# Mutating a minibinder against 3-dehydroquinate dehydratase

The starting design is a 64-residue minibinder that the model cannot place with confidence on its target, a bacterial 3-dehydroquinate dehydratase.

Target: MRVLILNGPNLNLLGTREPDTYGTATLADLEHDLRAYFPNIQFRFEQSNHEGRLIDVLHEERGADGIVLNAAAYTHTSIALRDAIAAIEAPVIEVHLSNVHARESFRHHSMIAPVCRGVIAGLGMTGYRLATEAIQALQQSE

Starting binder: MTREEVAELLKRAEEEYEFLGFGGFTDEEIDEIAKAEISTSNGFTYLVAFMKDGSVIIVGLRRR

The two are predicted to dock like this:
């Protein structure tokens, strides 16, 4: 089973900036924890500040069993990411770490949510684990 | 679930919990929910909304 964990802009700073808001866990901690929790999953971990790189990685993994995407700020703006997600076969589950727009509905909050198989919001780093479990469940229902 | 059952569950959830990640569902979005439930697992409370189109939305809840 192959899963891509893809993180957008500035997420490489998790654990060092705004720890009261986002906690102290890093992307390296996340990778360690996910590999330990799912020893039978072949993970690829990528982070980029560049929209084009995120798109290229989505294309490279278009045949994966699932993709967990935290698009960060591109969640709100990127038609290009939306179109890339719509064009690939792999199911994409969108993850958000915290509430960035307190009164905004999920549809108005995320440009990419309408083309994702699911959205997980407000569960911090646990959202990545739950997204991976959801991908496992999708494969079993085939 | 009927629309009325979904709306009642969401109303009770908003009274008891803060929705994390986004601010809730519009009336249009409620029309698109086939089933919703609140679950607690491993110390986390969350809402699961199964959409009529087959997608799933999970949002964290924090007790007010």
């Amino acid at each position: 089973m192959r899963v891509l964990i893809l993180n957008g802009p500035n997420l490489n700073l998790l654990g060092t900036r705004e720890p009261d808001t986002y906690g102290t866990a890093t992307l390296a901690d996340l990778e360690h924890d996910l590999r330990a929790y799912f020893p039978n999953i072949q993970f690829r971990f990528e982070q980029s500040n560049h929209e084009g790189r995120l798109i290229d990685v989505l294309h490279e993994e278009r045949g994966a069993d699932g993709i967990v995407l935290n698009a960060a700020a591109y969640t709100h703006t990127s038609i290009a990411l939306r179109d890339a997600i719509a064009a690939i076969e792999a199911p994409v589950i969108e993850v958000h770490l915290s509430n960035v727009h307190a009164r905004e509905s999920f549809r108005h909050h995320s440009m990419i949510a309408p083309v994702c198989r699911g959205v997980i919001a407000g569960l911090g780093m646990t959202g990545y684990r739950l997204a991976t479990e959801a991908i496992q469940a999708l494969q079993q229902s085939e | 679930m009927t629309r009325e059952e979904v709306a009642e569950l969401l109303k009770r959830a908003e009274e008891e919990y803060e929705f994390l990640g986004f601010g809730g569902f519009t009336d249009e979005e409620i029309d698109e929910i086939a089933k919703a439930e609140i679950s607690t697992s491993n110390g986390f409370t969350y809402l699961v909304a199964f959409m009529k189109d087959g997608s799933v939305i999970i949002v964290g809840l924090r007790r007010r």

All structures and binding effects here are model predictions, and experiments might show otherwise. Each mutant is made from the running best and compared with it.

## E29D

It seems that E29D is inconsequential for predicted binding. It shortens an acidic side chain in the binder's second helix, and neither version has a settled pose. The starting design stays the running best.

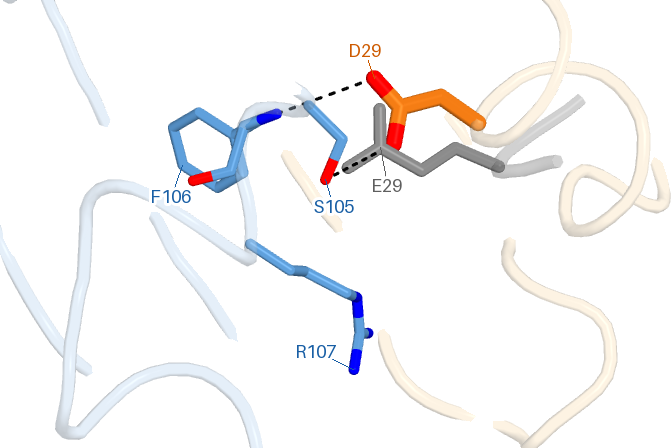
E29D near target Ser105, Phe106 and Arg107, with the old side chain gray, the new one orange and target residues blue. Each close-up shows one of several predicted models, with close polar atoms joined by dashes; the text goes by what most predictions agree on, which may be fewer bonds.

## T26D

Predicted binding strength for the T26D variant seems level with the running best. The new loop aspartate only grazes target Ser105, and it is not kept.

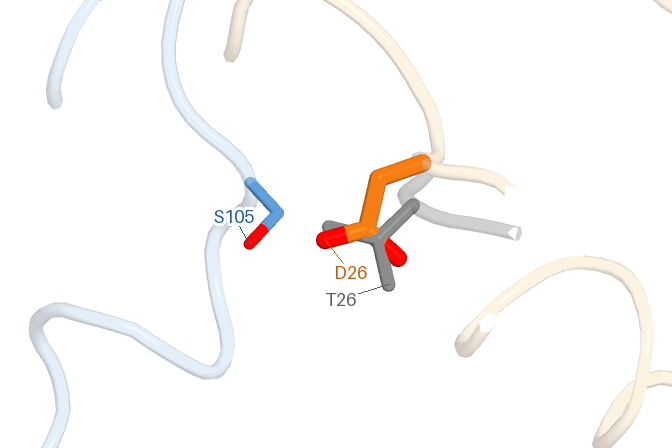
T26D beside target Ser105.

## E29S+I58E

E29S+I58E unfavorably shifts predicted binding and is dropped. It removes a charge from the binder's second helix and puts one at a hydrophobic position in its fourth strand. With no reliable pose, contacts cannot say which matters.

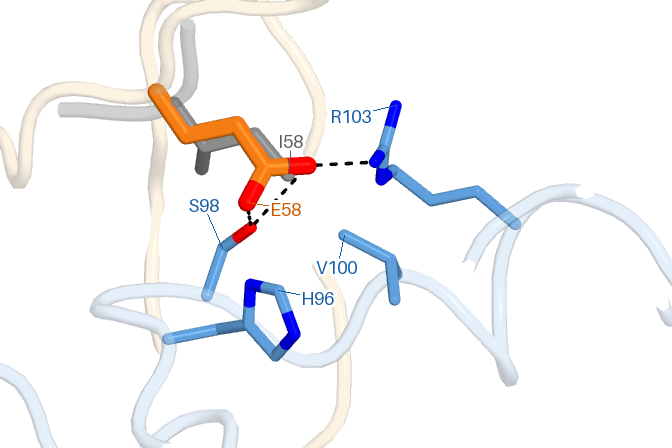
I58E with target His96, Ser98, Val100 and Arg103, the old binder laid onto the new pose.

## F22L+F44K

Introducing F22L+F44K leaves computed affinity about unchanged. The binder loses aromatic rings from a loop and its third strand, and its placement remains uncertain. Neither mutation is retained.

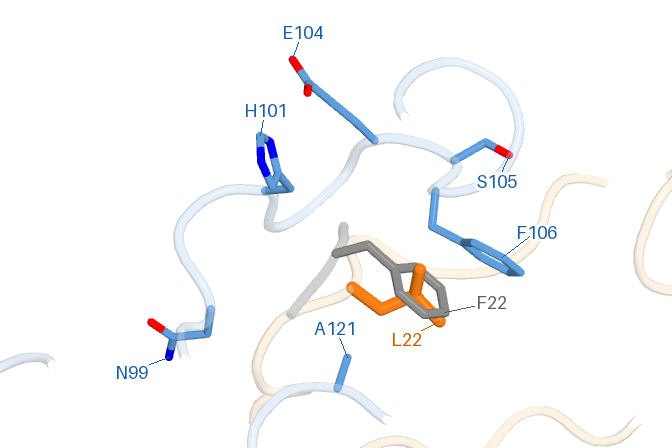
F22L with target Asn99, His101, Glu104, Ser105, Phe106 and Ala121.

## I58V

Once I58V is made, the binder is expected to grip about as tightly as the running best. Valine keeps the strand position hydrophobic and β-branched, but no clear pose emerges. Ile58 stays.

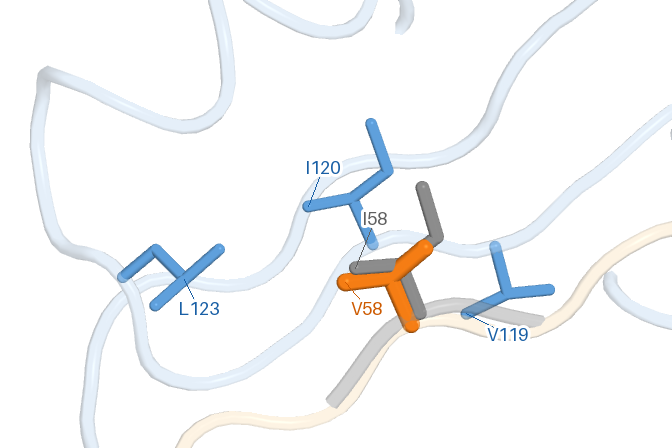
I58V near target Val119, Ile120 and Leu123.

## E28N

With E28N, the modelled binder holds the target much like the running best. Removing this charge from the second helix leaves the pose unresolved, and Glu28 remains.

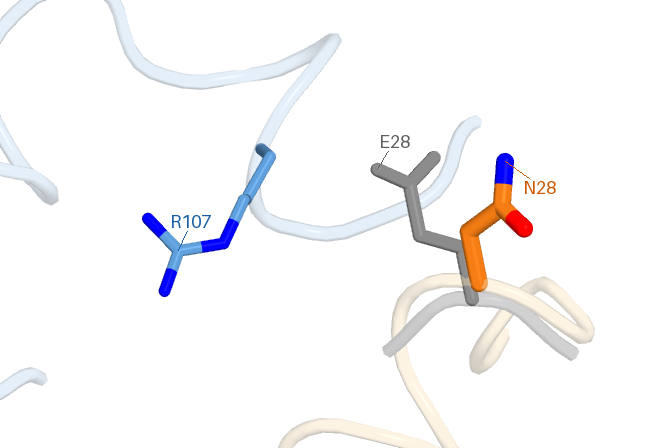
E28N near target Arg107.

## F19Y+G21Q

It seems that F19Y+G21Q is unfavorable to predicted binding, so it is discarded. The binder gains a hydroxyl in its first strand and a side chain in the following loop. No dependable contacts explain the loss.

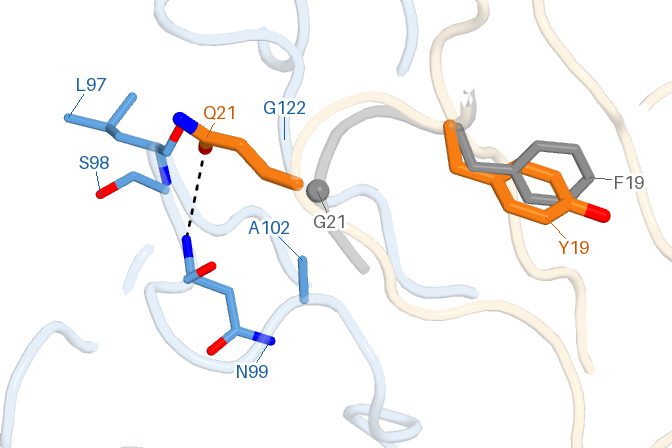
F19Y+G21Q with target Leu97, Ser98, Asn99, Ala102 and Gly122, the old binder laid onto the new pose.

## E32G+G54P

Computed binding strength for E32G+G54P seems level with the running best. Glycine can loosen the binder's second helix and proline constrains its fourth strand, but the pose is still undetermined. Neither is kept.

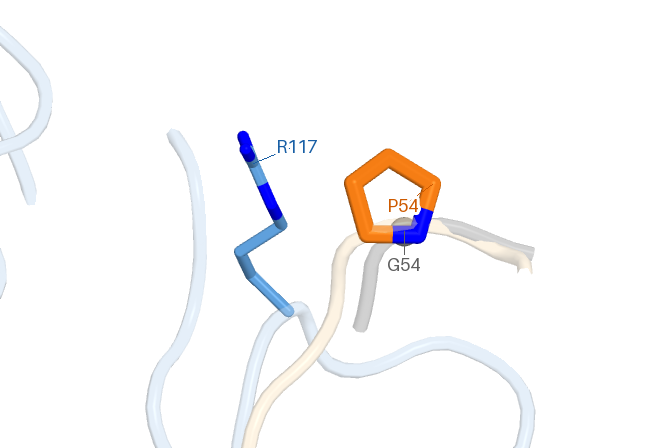
G54P near target Arg117.

## G21H+I58V

G21H+I58V unfavorably shifts modelled binding and is dropped, again without a reliable pose. I58V alone makes little difference, which points to G21H. Both mutants replacing binder Gly21 fare worse, so this loop may need glycine's small size or flexibility.

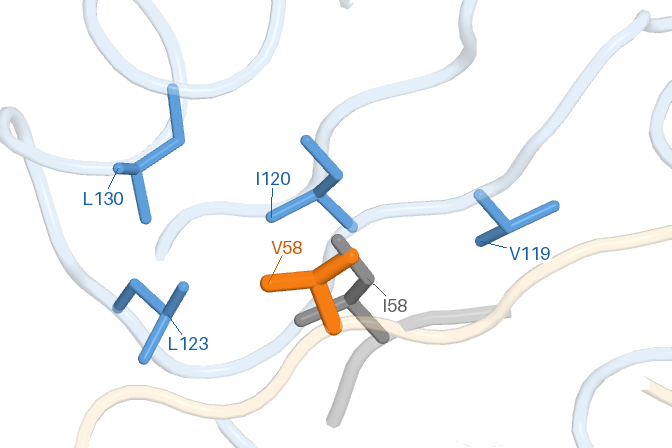
I58V with target Val119, Ile120, Leu123 and Leu130.

## V56F

Introducing V56F greatly increases predicted affinity, and this mutant becomes the running best. With valine in its fourth strand, the binder has no settled position. Phe56 lies against target Ile93, Arg117, Gly118, Ile120 and Ala134, while its backbone hydrogen-bonds to those of Arg117 and Val119.

The large ring probably covers a mostly hydrophobic patch that valine is too small to fill, anchoring the binder's strand alongside the target's.

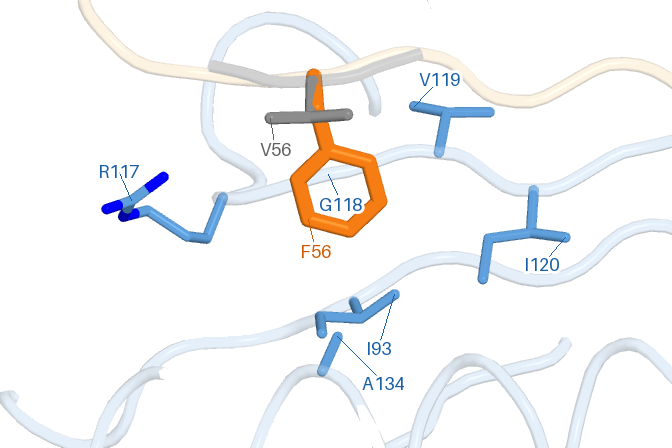
V56F among target Ile93, Arg117, Gly118, Val119, Ile120 and Ala134.

## E32W

Once E32W is made, the binder is expected to grip more loosely than the running best. Glu32, in the second helix, forms a salt bridge with target Arg107, whereas tryptophan only brushes that residue. Losing the charge pair is the likely cost in this pose, and Glu32 stays.

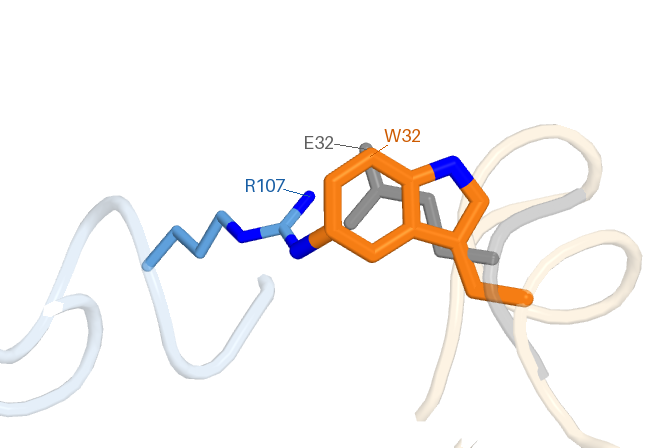
E32W beside target Arg107.

## F22Y

With F22Y, the binder is predicted to bind much like the running best. Either ring in this loop rests against target Phe106, so the hydroxyl appears to add little. Phe22 is retained.

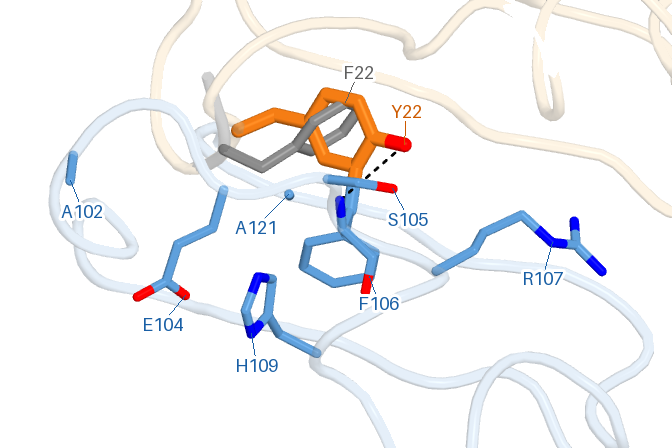
F22Y with target Ala102, Glu104, Ser105, Phe106, Arg107, His109 and Ala121.

## T26D+N42F

It seems that T26D+N42F is favorable to predicted binding, and both mutations join the running best. Binder Asn42 has no lasting target contact, but Phe42 reaches from its loop onto Thr126, Arg129 and Leu130 of a target helix. Asp26 keeps threonine's faint contact with target Ser105 and adds one with His108. Binder Gly21 gains a backbone hydrogen bond to target His109, which Phe22 now also touches.

The new nonpolar contact is a plausible source of the gain. However, N42F is not tested alone, and T26D's neutral result comes from a binder without a settled pose.

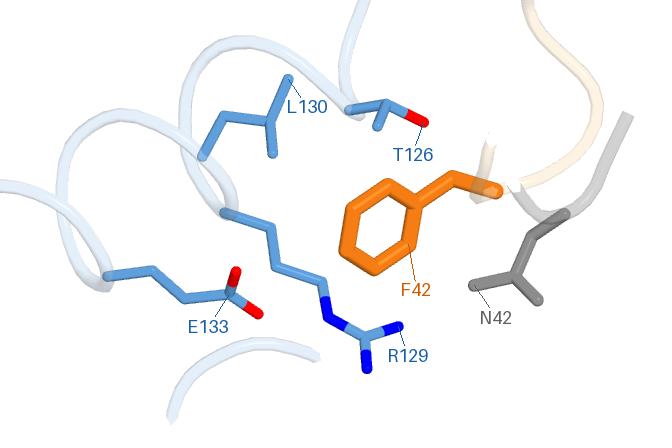
N42F with target Thr126, Arg129, Leu130 and Glu133.

## Y46H+I58T

Predicted binding strength for Y46H+I58T seems far lower than for the running best, and the mutant is dropped. His46, in the third strand, meets target Leu123 as tyrosine does. Thr58 keeps isoleucine's contact with target Ile120 and its backbone bonds to Val119 and Ala121.

The losses lie elsewhere: binder Gly21, Gly23 and Gly24 give up backbone hydrogen bonds to target His109, Glu104 and Phe106, respectively. More polar side chains may suit the hydrophobic surface poorly and unsettle the loop, though the two effects cannot be separated.

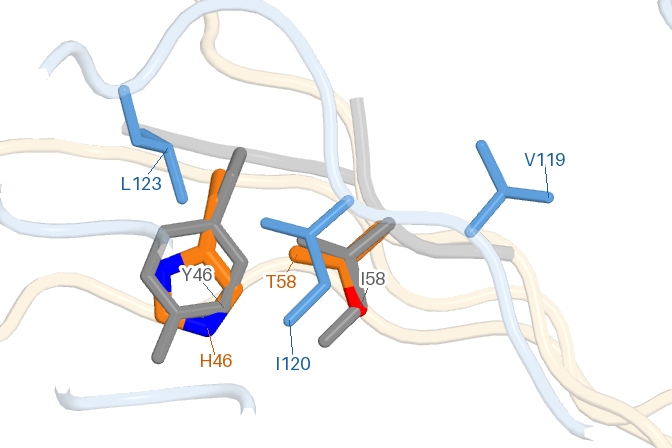
Y46H+I58T with target Val119, Ile120 and Leu123.

## E18I+I57V

E18I+I57V favorably shifts computed binding and becomes the running best. In the first strand, Glu18 makes no persistent contact, while Ile18 leans on target His101. In the fourth, the smaller Val57 preserves isoleucine's contact with target Phe106.

Binder Gly21 also gains a backbone bond to target Val100, and Phe22 adds contacts with Ser105 and Ala121. The pair may let this loop seat more closely, but neither mutation can be credited alone.

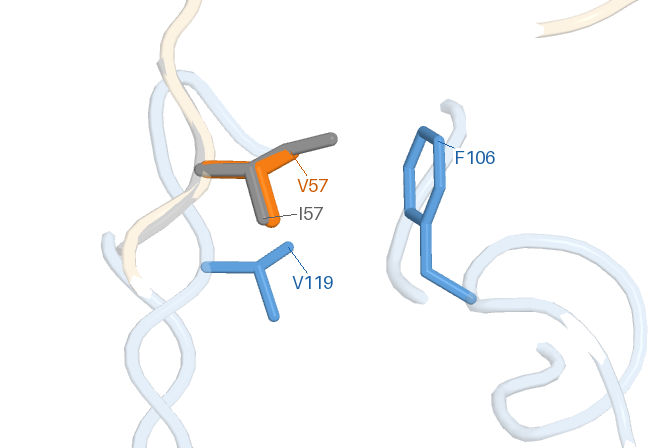
I57V with target Phe106 and Val119.

## E29D

Introducing E29D into this running best leaves predicted affinity about unchanged. Binder Glu29 hydrogen-bonds to target Ser105 and the Arg107 backbone, and lies against Phe106 and Arg107. Asp29 keeps that packing and bonds to the backbones of both, while binder Asp26 takes over the bond to Ser105.

Binder Leu20 trades packing against target Asn99 for a backbone bond, and Ile18 and Phe19 lose their hold on His101. Gains and losses appear to cancel, and Glu29 stays.

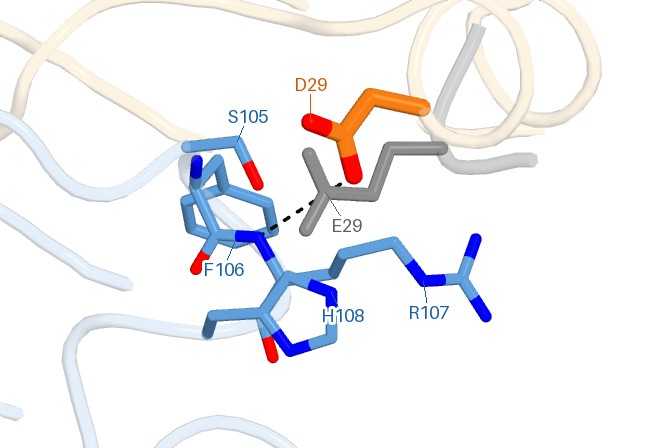
E29D with target Ser105, Phe106, Arg107 and His108.

## L20E+F56Q

Once L20E+F56Q is made, the binder is expected to grip far more loosely than the running best. Leu20 rests against target Asn99 and Val100, whereas Glu20 makes a backbone bond to Asn99 and touches Gly122. Gln56 loses all of phenylalanine's packing and the bond to target Arg117, keeping only the backbone bond to Val119.

The binder also loses its contacts with target His101 and the bond from Gly21 to Val100. New contacts from Asp26 to target Ser105 and Val57 to Val119 do not compensate. Given V56F's effect, losing the ring is probably costly, though L20E may contribute. Neither mutation is kept.

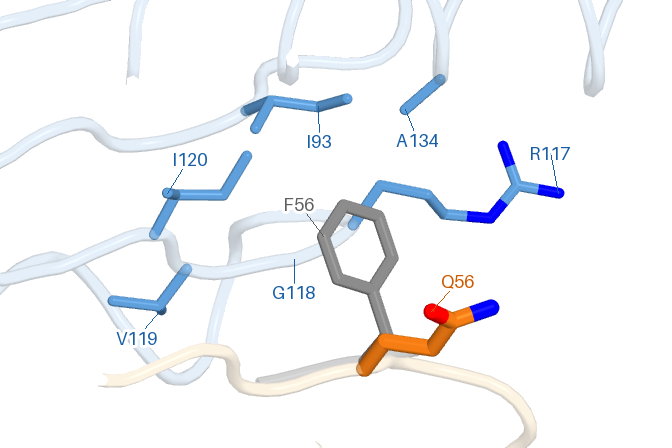
F56Q among target Ile93, Arg117, Gly118, Val119, Ile120 and Ala134.

## The overall best design

The best design carries E18I+T26D+N42F+V56F+I57V. It has a confidently modelled interface and is predicted to bind far better than the start.

Final binder: MTREEVAELLKRAEEEYIFLGFGGFDDEEIDEIAKAEISTSFGFTYLVAFMKDGSFVIVGLRRR

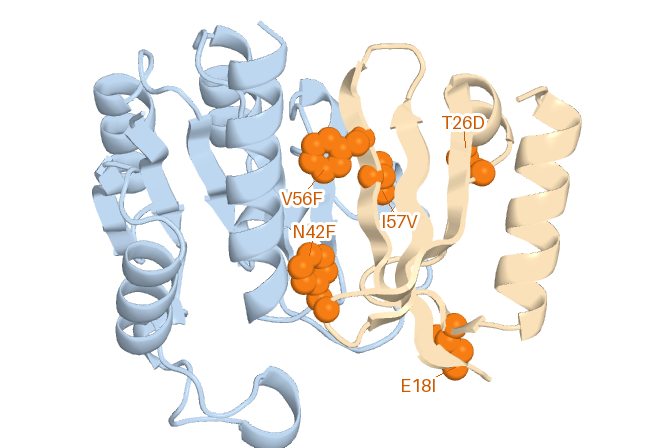
The final complex, with the target pale blue, the binder pale orange and side chains that differ from the start as orange spheres.

## What this target wants

The predictions favor a binder strand paired with the target's Arg117–Ala121 stretch through the backbones of binder positions 56, 58 and 60. The best-supported side-chain preference is a large hydrophobic ring at 56, covering target Ile93, Ile120 and Ala134. Nonpolar residues at 57 and 58 meet target Phe106 and Ile120.

Along the target's Asn99–His109 stretch, the favored design uses binder Gly21, Gly23 and Gly24 for backbone bonds, with Phe22 (or tyrosine) and Phe25 against target Phe106. Acidic residues complete this side: Asp26 bonds to target His108, glutamate or aspartate at 29 bonds to the Arg107 backbone, and Glu32 pairs with its charge. Binder Phe42 on the target's helix and Ile18 on His101 also appear useful, though each is tested only with a second mutation.

The predictions argue against trading binder Glu32 for tryptophan. On evidence from paired mutations, they also discourage replacing Gly21 or putting more polar side chains at positions 20, 46, 56 and 58.